Interviewer: The target is a cyclin-like protein from Rhizophagus irregularis: MAAFSANWRFNKADYINNTPSRRDGTSLTEERITRRVGMKFLLNVSWNLNIPQNTIATAATYYHRFFMLRSFKRHHKYEIAGACILLACKTEETMRKISQVSSSCAKFARKDLSPYVKDEGEIEHWSRTIKKKEPMIAATLCFDLAINKPYKVLLDFVKTLKGVEKNVLQNFASHAWAIINDR

The starting design is a minibinder of 91 residues: DDDDDDGGVVEISDETKRIVLQFLIRLYMVIQRAFRRRRDKLSDSDRRIFRRVLRYIYRRIMALEDGDDTKINISKLAKYLKQLVKILRKQ

Predicted starting complex, target first:
């Protein structure tokens, strides 16, 4: 493959196997752009709804984690972002009505695509979509957390830290373990 | 080699990026839950420490995802986590 020989900074096997989107044929560049566009949508919707920063951060974390587990070809970036916002609002007890989230999503989806109608039909469509996607996202993230044990996650991370002085690594691992095992 | 000057700055390869993100996201979620459970009982200075650490981790997650800055300072992260451990022990 000519692209393999031209990509001198990256191992081709790692590139292909890193995410579900790449396994579905999405290029690294296309995936990165798609993820960023959906993140901007998430931020714009959240700011329009006057959502606190901690809740925005939670929504962003759900969005990133979801697309580490699922493909952008199978799940629309804006639909998932909108549902992540509602889920994060519930998690952080930042009360927002689904109609408010849906209206904001409809508004900002227009700016990224051809003009769509802002009527009740579009808002109702967003509401049905978010109601459907939210529990699916919650289940996906909950299943991932149950599989990825805290010990394994920390151990795998520590194994990636090449060239770190042993004392620095031990000090880090001790504090990280204490945090992760706090309840 | 200048790695000793910073005491733990690590370049994150594309091969290990997913593992690192899984850890940082897990760490973020655990710290955020600990903060939420204790928010009303914490002093203003302790709340600021939680927010600072959460913001730092969030920015690292975003930077790694975008590929703009693929380094992580383990010594700085360890210092932040130590501050949080001190707060949690007081509770």

What does the site look like?

Designer: It is mostly helical. Binder helix 1 runs across target T61, R65, M68 and V153, and shares with helix 3 a hydrophobic surface that includes target F157, F172 and I179. Binder helix 2 lies against target A57 and H64, while target E92 and D182 offer negative charges. All the structures and binding outcomes here come from computation, not measurement.

Interviewer: The first round makes V30S in binder helix 1. What happens?

Designer: Predicted affinity increases, so this becomes the reference, the design that new mutations are built on and compared with. Serine touches target I179 and I180 just as valine does, so the local contacts don't explain the gain. Nearby, binder R37 gains a hydrogen bond to the backbone of target R183, which may contribute.

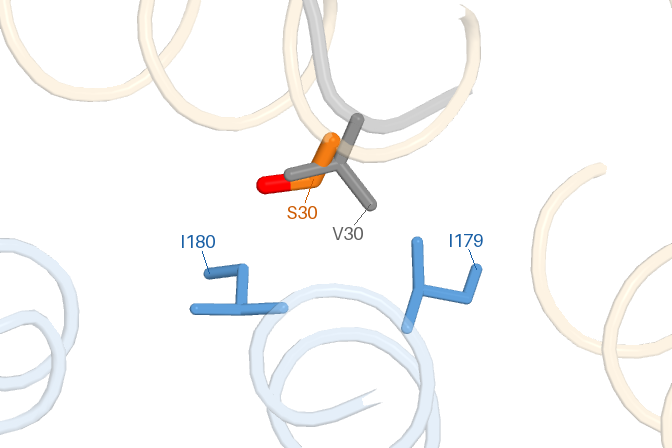
V30S beside target I179 and I180, with the old side chain gray, the new one orange and target residues blue. The close-ups each come from a single predicted structure, whose polar contacts are dashed; only those that persist from model to model count as bonds in the text.

Interviewer: What about Q22E, in the same helix?

Designer: It is predicted to be tolerated, with no clear change, and the reference stays. Glutamine rests against target M68 and V153, whereas glutamate only grazes those residues and target R65. The new charge forms no steady salt bridge here.

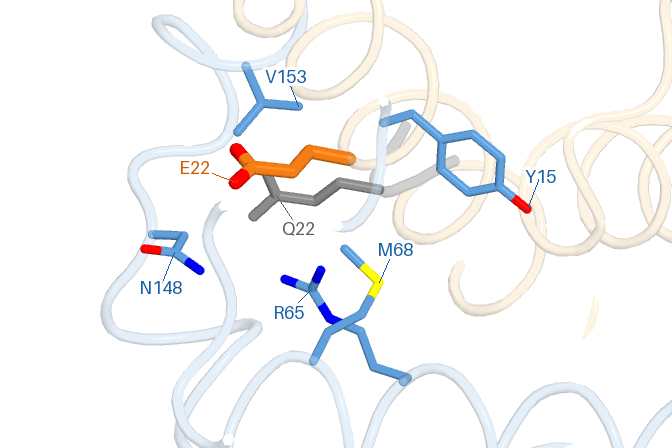
Q22E with target Y15, R65, M68 and V153.

Interviewer: And R26Y/Q32R, both in helix 1?

Designer: Predicted affinity is about the same, so neither is kept. Binder R26 hydrogen-bonds to the backbone of target N148; tyrosine instead lies against target P150 and I180. Binder Q32 hydrogen-bonds to target T58 and E92, while arginine finds no lasting partner. Gains may offset losses, but the two mutations can't be judged separately.

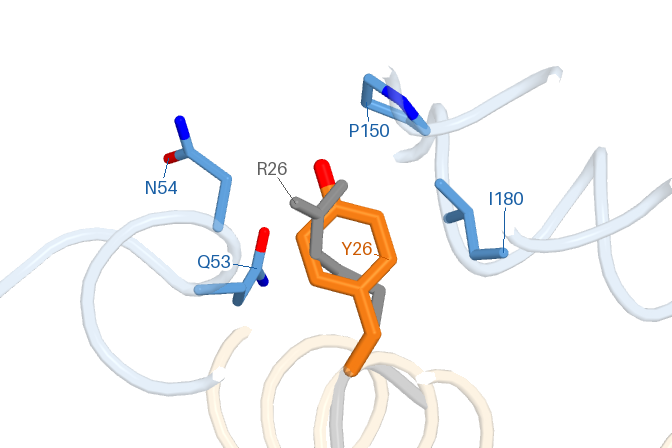
R26Y, with the old binder laid onto the new pose, and target Q53, N54, P150 and I180.

Interviewer: How does V20L in helix 1 fare?

Designer: Predicted affinity is far lower, and valine stays. Both side chains contact target F157, but with leucine, V10 on the binder's strand loses target L161. The longer side chain may crowd this corner and displace the strand.

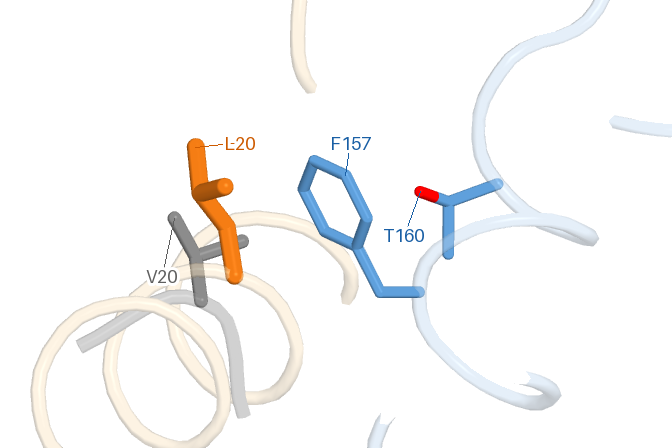
V20L beside target F157 and T160.

Interviewer: What does I25V do, further along that helix?

Designer: It is level with the reference by the score and isn't carried forward. Valine keeps isoleucine's contacts with target T61 and R65, which suggests the extra carbon adds little.

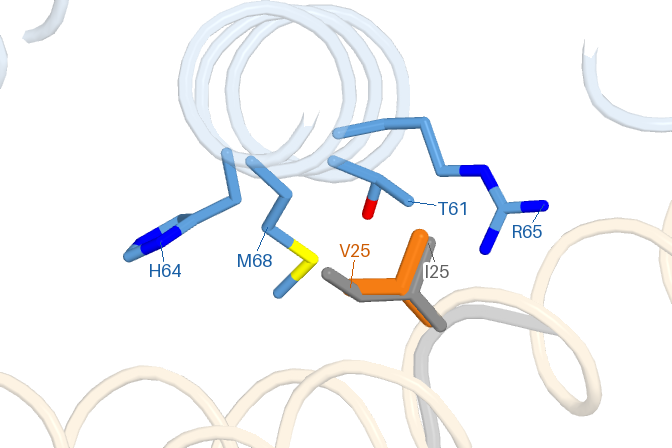
I25V among target T61, H64, R65 and M68.

Interviewer: What comes of combining V20T/Q22E?

Designer: The pair is predicted to be advantageous and becomes the reference. Threonine, similar in shape to valine, stays against target F157. At binder position 22, glutamine's contacts with target M68 and V153 give way to a glutamate salt bridge with target R65 and a hydrogen bond to target Y15. Since Q22E alone makes little difference, threonine may help the glutamate settle, though V20T is never tried alone.

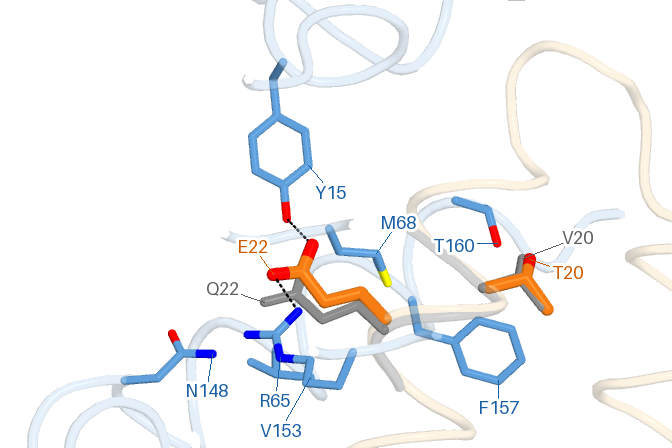
V20T/Q22E with target Y15, R65, M68, F157 and T160.

Interviewer: Next is A34K, toward the end of helix 1.

Designer: Predicted affinity is higher, and the lysine joins the reference. Alanine only brushes target D182, whereas lysine's long hydrocarbon stem can lie against target I179. Binder L27 and I31 also gain contact with that isoleucine. Better coverage of it plausibly outweighs the losses, which include the hydrogen bond from binder Q32 to target T58.

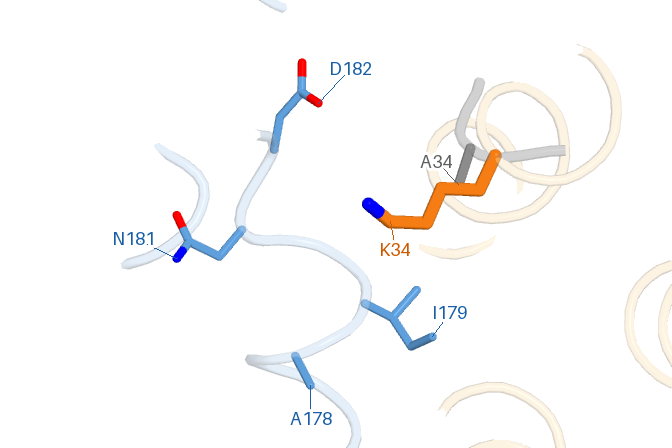
A34K near target A178, I179, N181 and D182.

Interviewer: What about R26L?

Designer: It is far inferior by the score, so arginine stays. Leucine keeps contact with target P150 and V153 and trades target L145 for I180, but its side chain cannot hydrogen-bond to the backbone of target N148. This spot may want a polar tip, which both arginine and the tyrosine in the earlier pair have.

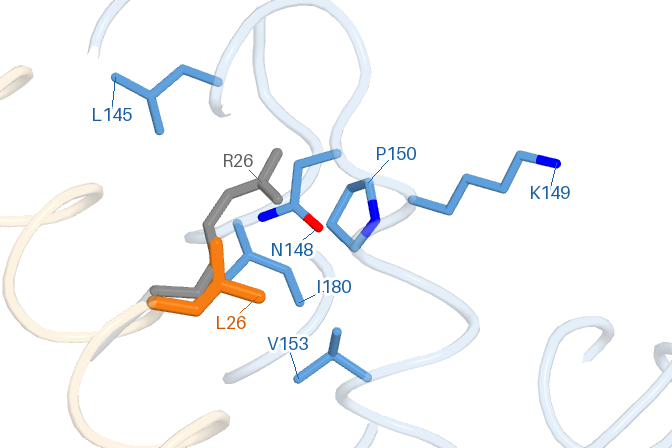
R26L with target L145, N148, P150, V153 and I180.

Interviewer: And Q32L?

Designer: Predicted affinity decreases sharply, and the mutation is dropped. Glutamine's hydrogen bond to target E92 is replaced by a nonpolar contact with target T58. Leucine is of similar size but offers a carboxylate no hydrogen bond donor, a likely cost.

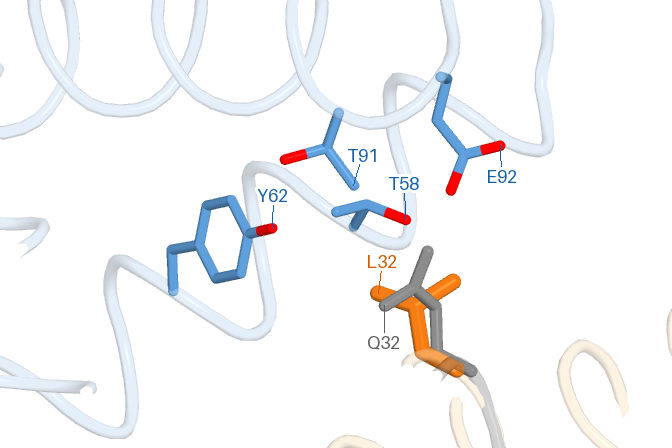
Q32L among target T58, Y62, T91 and E92.

Interviewer: How does Q32F compare with the reference?

Designer: It is predicted to be severely damaging and isn't kept. The ring sits against target E92 without glutamine's hydrogen bond, and binder I61 and M62 lose contact with target H64. Hydrophobic bulk seems a poor substitute for a polar partner beside that charge.

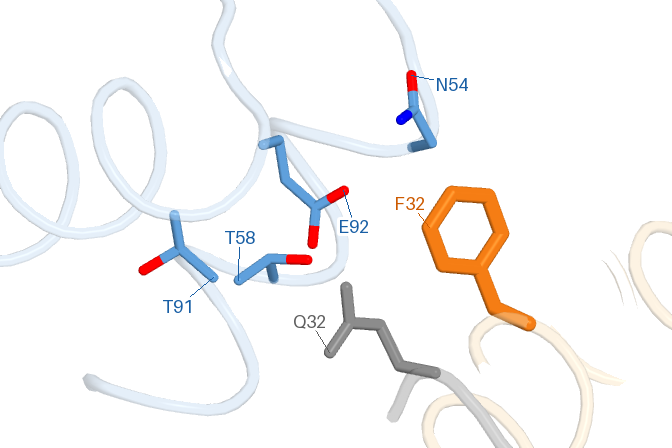
Q32F with target N54, T58, T91 and E92.

Interviewer: What happens with Q32A/L77A, which changes helices 1 and 3?

Designer: Predicted affinity is much lower, and the reference stands. Alanine at binder position 32 makes no stable target contact, while alanine at 77 still touches target F172, as leucine does. Losing the bond to target E92 fits the previous two rounds, but the smaller side chain at 77 could also matter. R26Y/Q32R loses that bond with no net penalty, so it can't be the whole story.

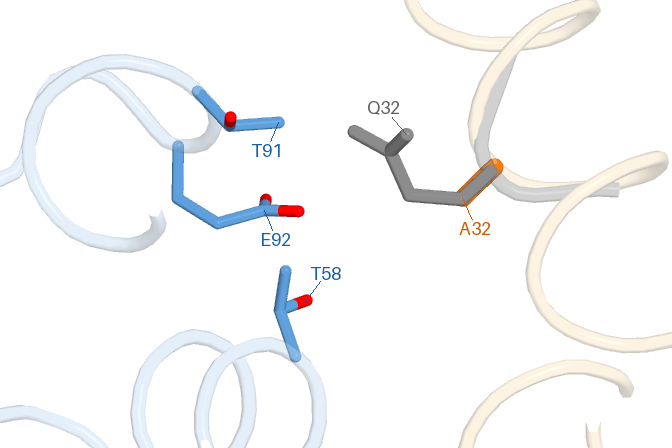
Q32A beside target T58, T91 and E92.

Interviewer: Back at binder position 26, what does R26I do?

Designer: Predicted affinity decreases, though less than with leucine, and arginine is retained. Isoleucine touches target R65 and V153 but gives up target L145, P150 and the backbone hydrogen bond to N148. Again, a purely hydrocarbon side chain appears ill suited to this target loop.

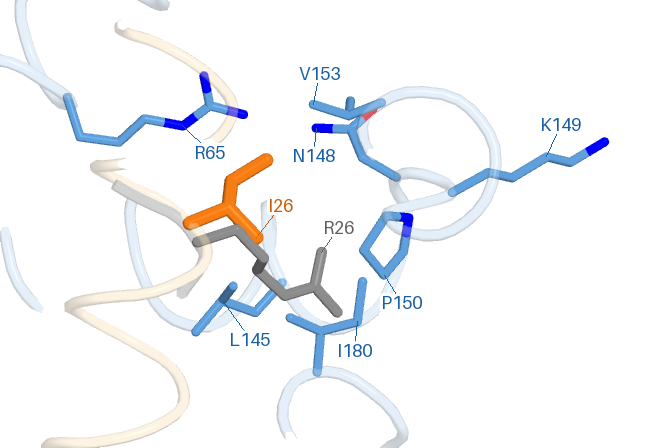
R26I with target R65, L145, N148, P150 and V153.

Interviewer: E22Q restores the starting residue. What is the result?

Designer: It is far inferior by the score, so glutamate stays. The salt bridge with target R65 disappears, and neutral glutamine only skims target M68 and V153. This single mutation suggests the charge matters in the present design, although the same exchange makes little difference before binder T20 and K34 are in place. A residue's value can depend on its neighbours.

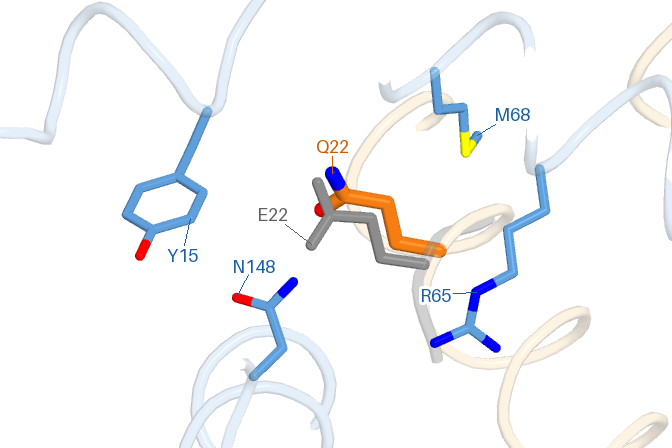
E22Q near target Y15, R65, M68 and N148.

Interviewer: What about R39S/L81Q, in helices 1 and 3?

Designer: The pair is predicted to be damaging, and neither is kept. Serine loses arginine's salt bridge with target E92. Glutamine preserves leucine's contacts with target F172, H175 and A176, adds I179, and hydrogen-bonds to the backbone of A176. The cost could come from the lost charge pair, from putting an amide on a largely hydrophobic surface, or from both.

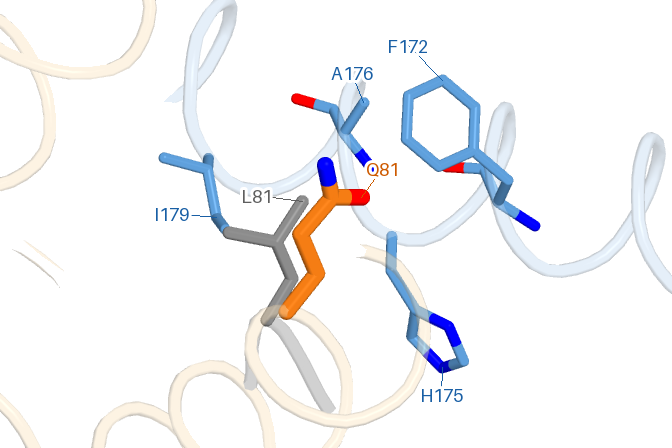
L81Q against target F172, H175, A176 and I179.

Interviewer: How does S30L fare?

Designer: It is superior by the score and becomes the reference. Serine touches target I179 and I180; leucine keeps I180 and reaches target L145, plausibly bridging two hydrophobic side chains. Binder E15 also gains a salt bridge with target K12. Because serine outranks valine earlier, hydrophobicity alone can't explain this position. Valine's branching next to the backbone may suit this helix less well.

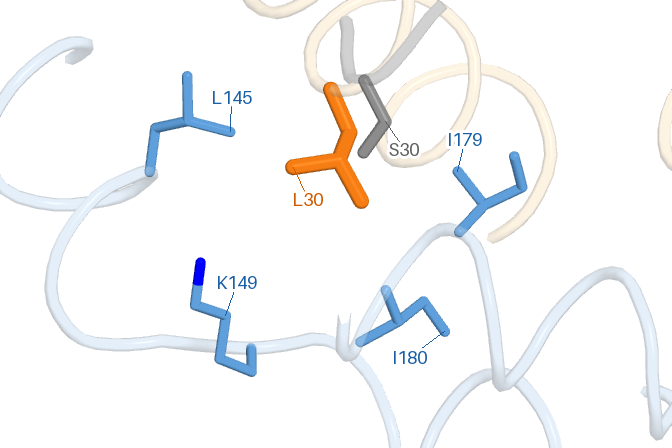
S30L with target L145, K149, I179 and I180.

Interviewer: And R38Q, in helix 1?

Designer: Predicted affinity is far lower, and arginine stays. It forms a salt bridge with target D182 and a hydrogen bond to the backbone of target R183, while glutamine holds no consistent contact. The shorter, neutral side chain probably lacks both the reach and the charge.

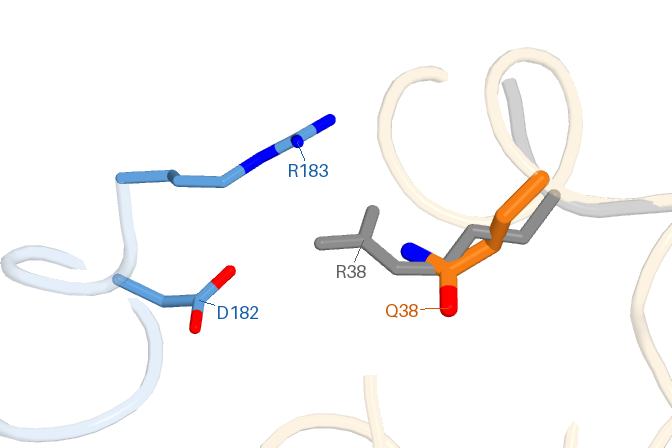
R38Q beside target D182 and R183.

Interviewer: Which design is best overall?

Designer: The one carrying V20T/Q22E/V30L/A34K, whose predicted affinity is far higher than the starting design's: DDDDDDGGVVEISDETKRITLEFLIRLYMLIQRKFRRRRDKLSDSDRRIFRRVLRYIYRRIMALEDGDDTKINISKLAKYLKQLVKILRKQ

Its interface is modelled with confidence. All four mutations lie in helix 1, and in this complex binder K34 joins R38 in pairing with target D182.

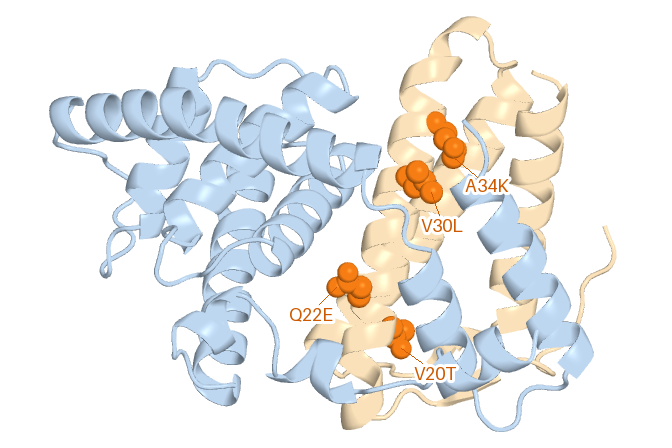
The whole final complex, with the target pale blue, the binder pale orange and side chains that differ from the start as orange spheres.

Interviewer: So what does this target want from a binder?

Designer: The predictions favor a hydrophobic contact surface bordered by well-placed polar groups. Binder I19 and F23, with I74, L77, L81 and V85 in helix 3, cover the target's surface around V153, F157, F172 and I179, though none is varied alone. Leucine is favored at binder position 30, reaching target L145 and I180. Position 20 suits a compact residue such as threonine, and 25 accepts isoleucine or valine.

Around that surface, the predictions favor glutamate at binder position 22 facing target R65, arginine at 26 reaching the backbone of target N148, and glutamine at 32 facing target E92. Long positive side chains at binder positions 34 and 38 suit the region around target D182. The predictions disfavor leucine at binder position 20, purely hydrocarbon side chains at 26 or 32, removing the charge at 22 or 38, and the combination R39S/L81Q.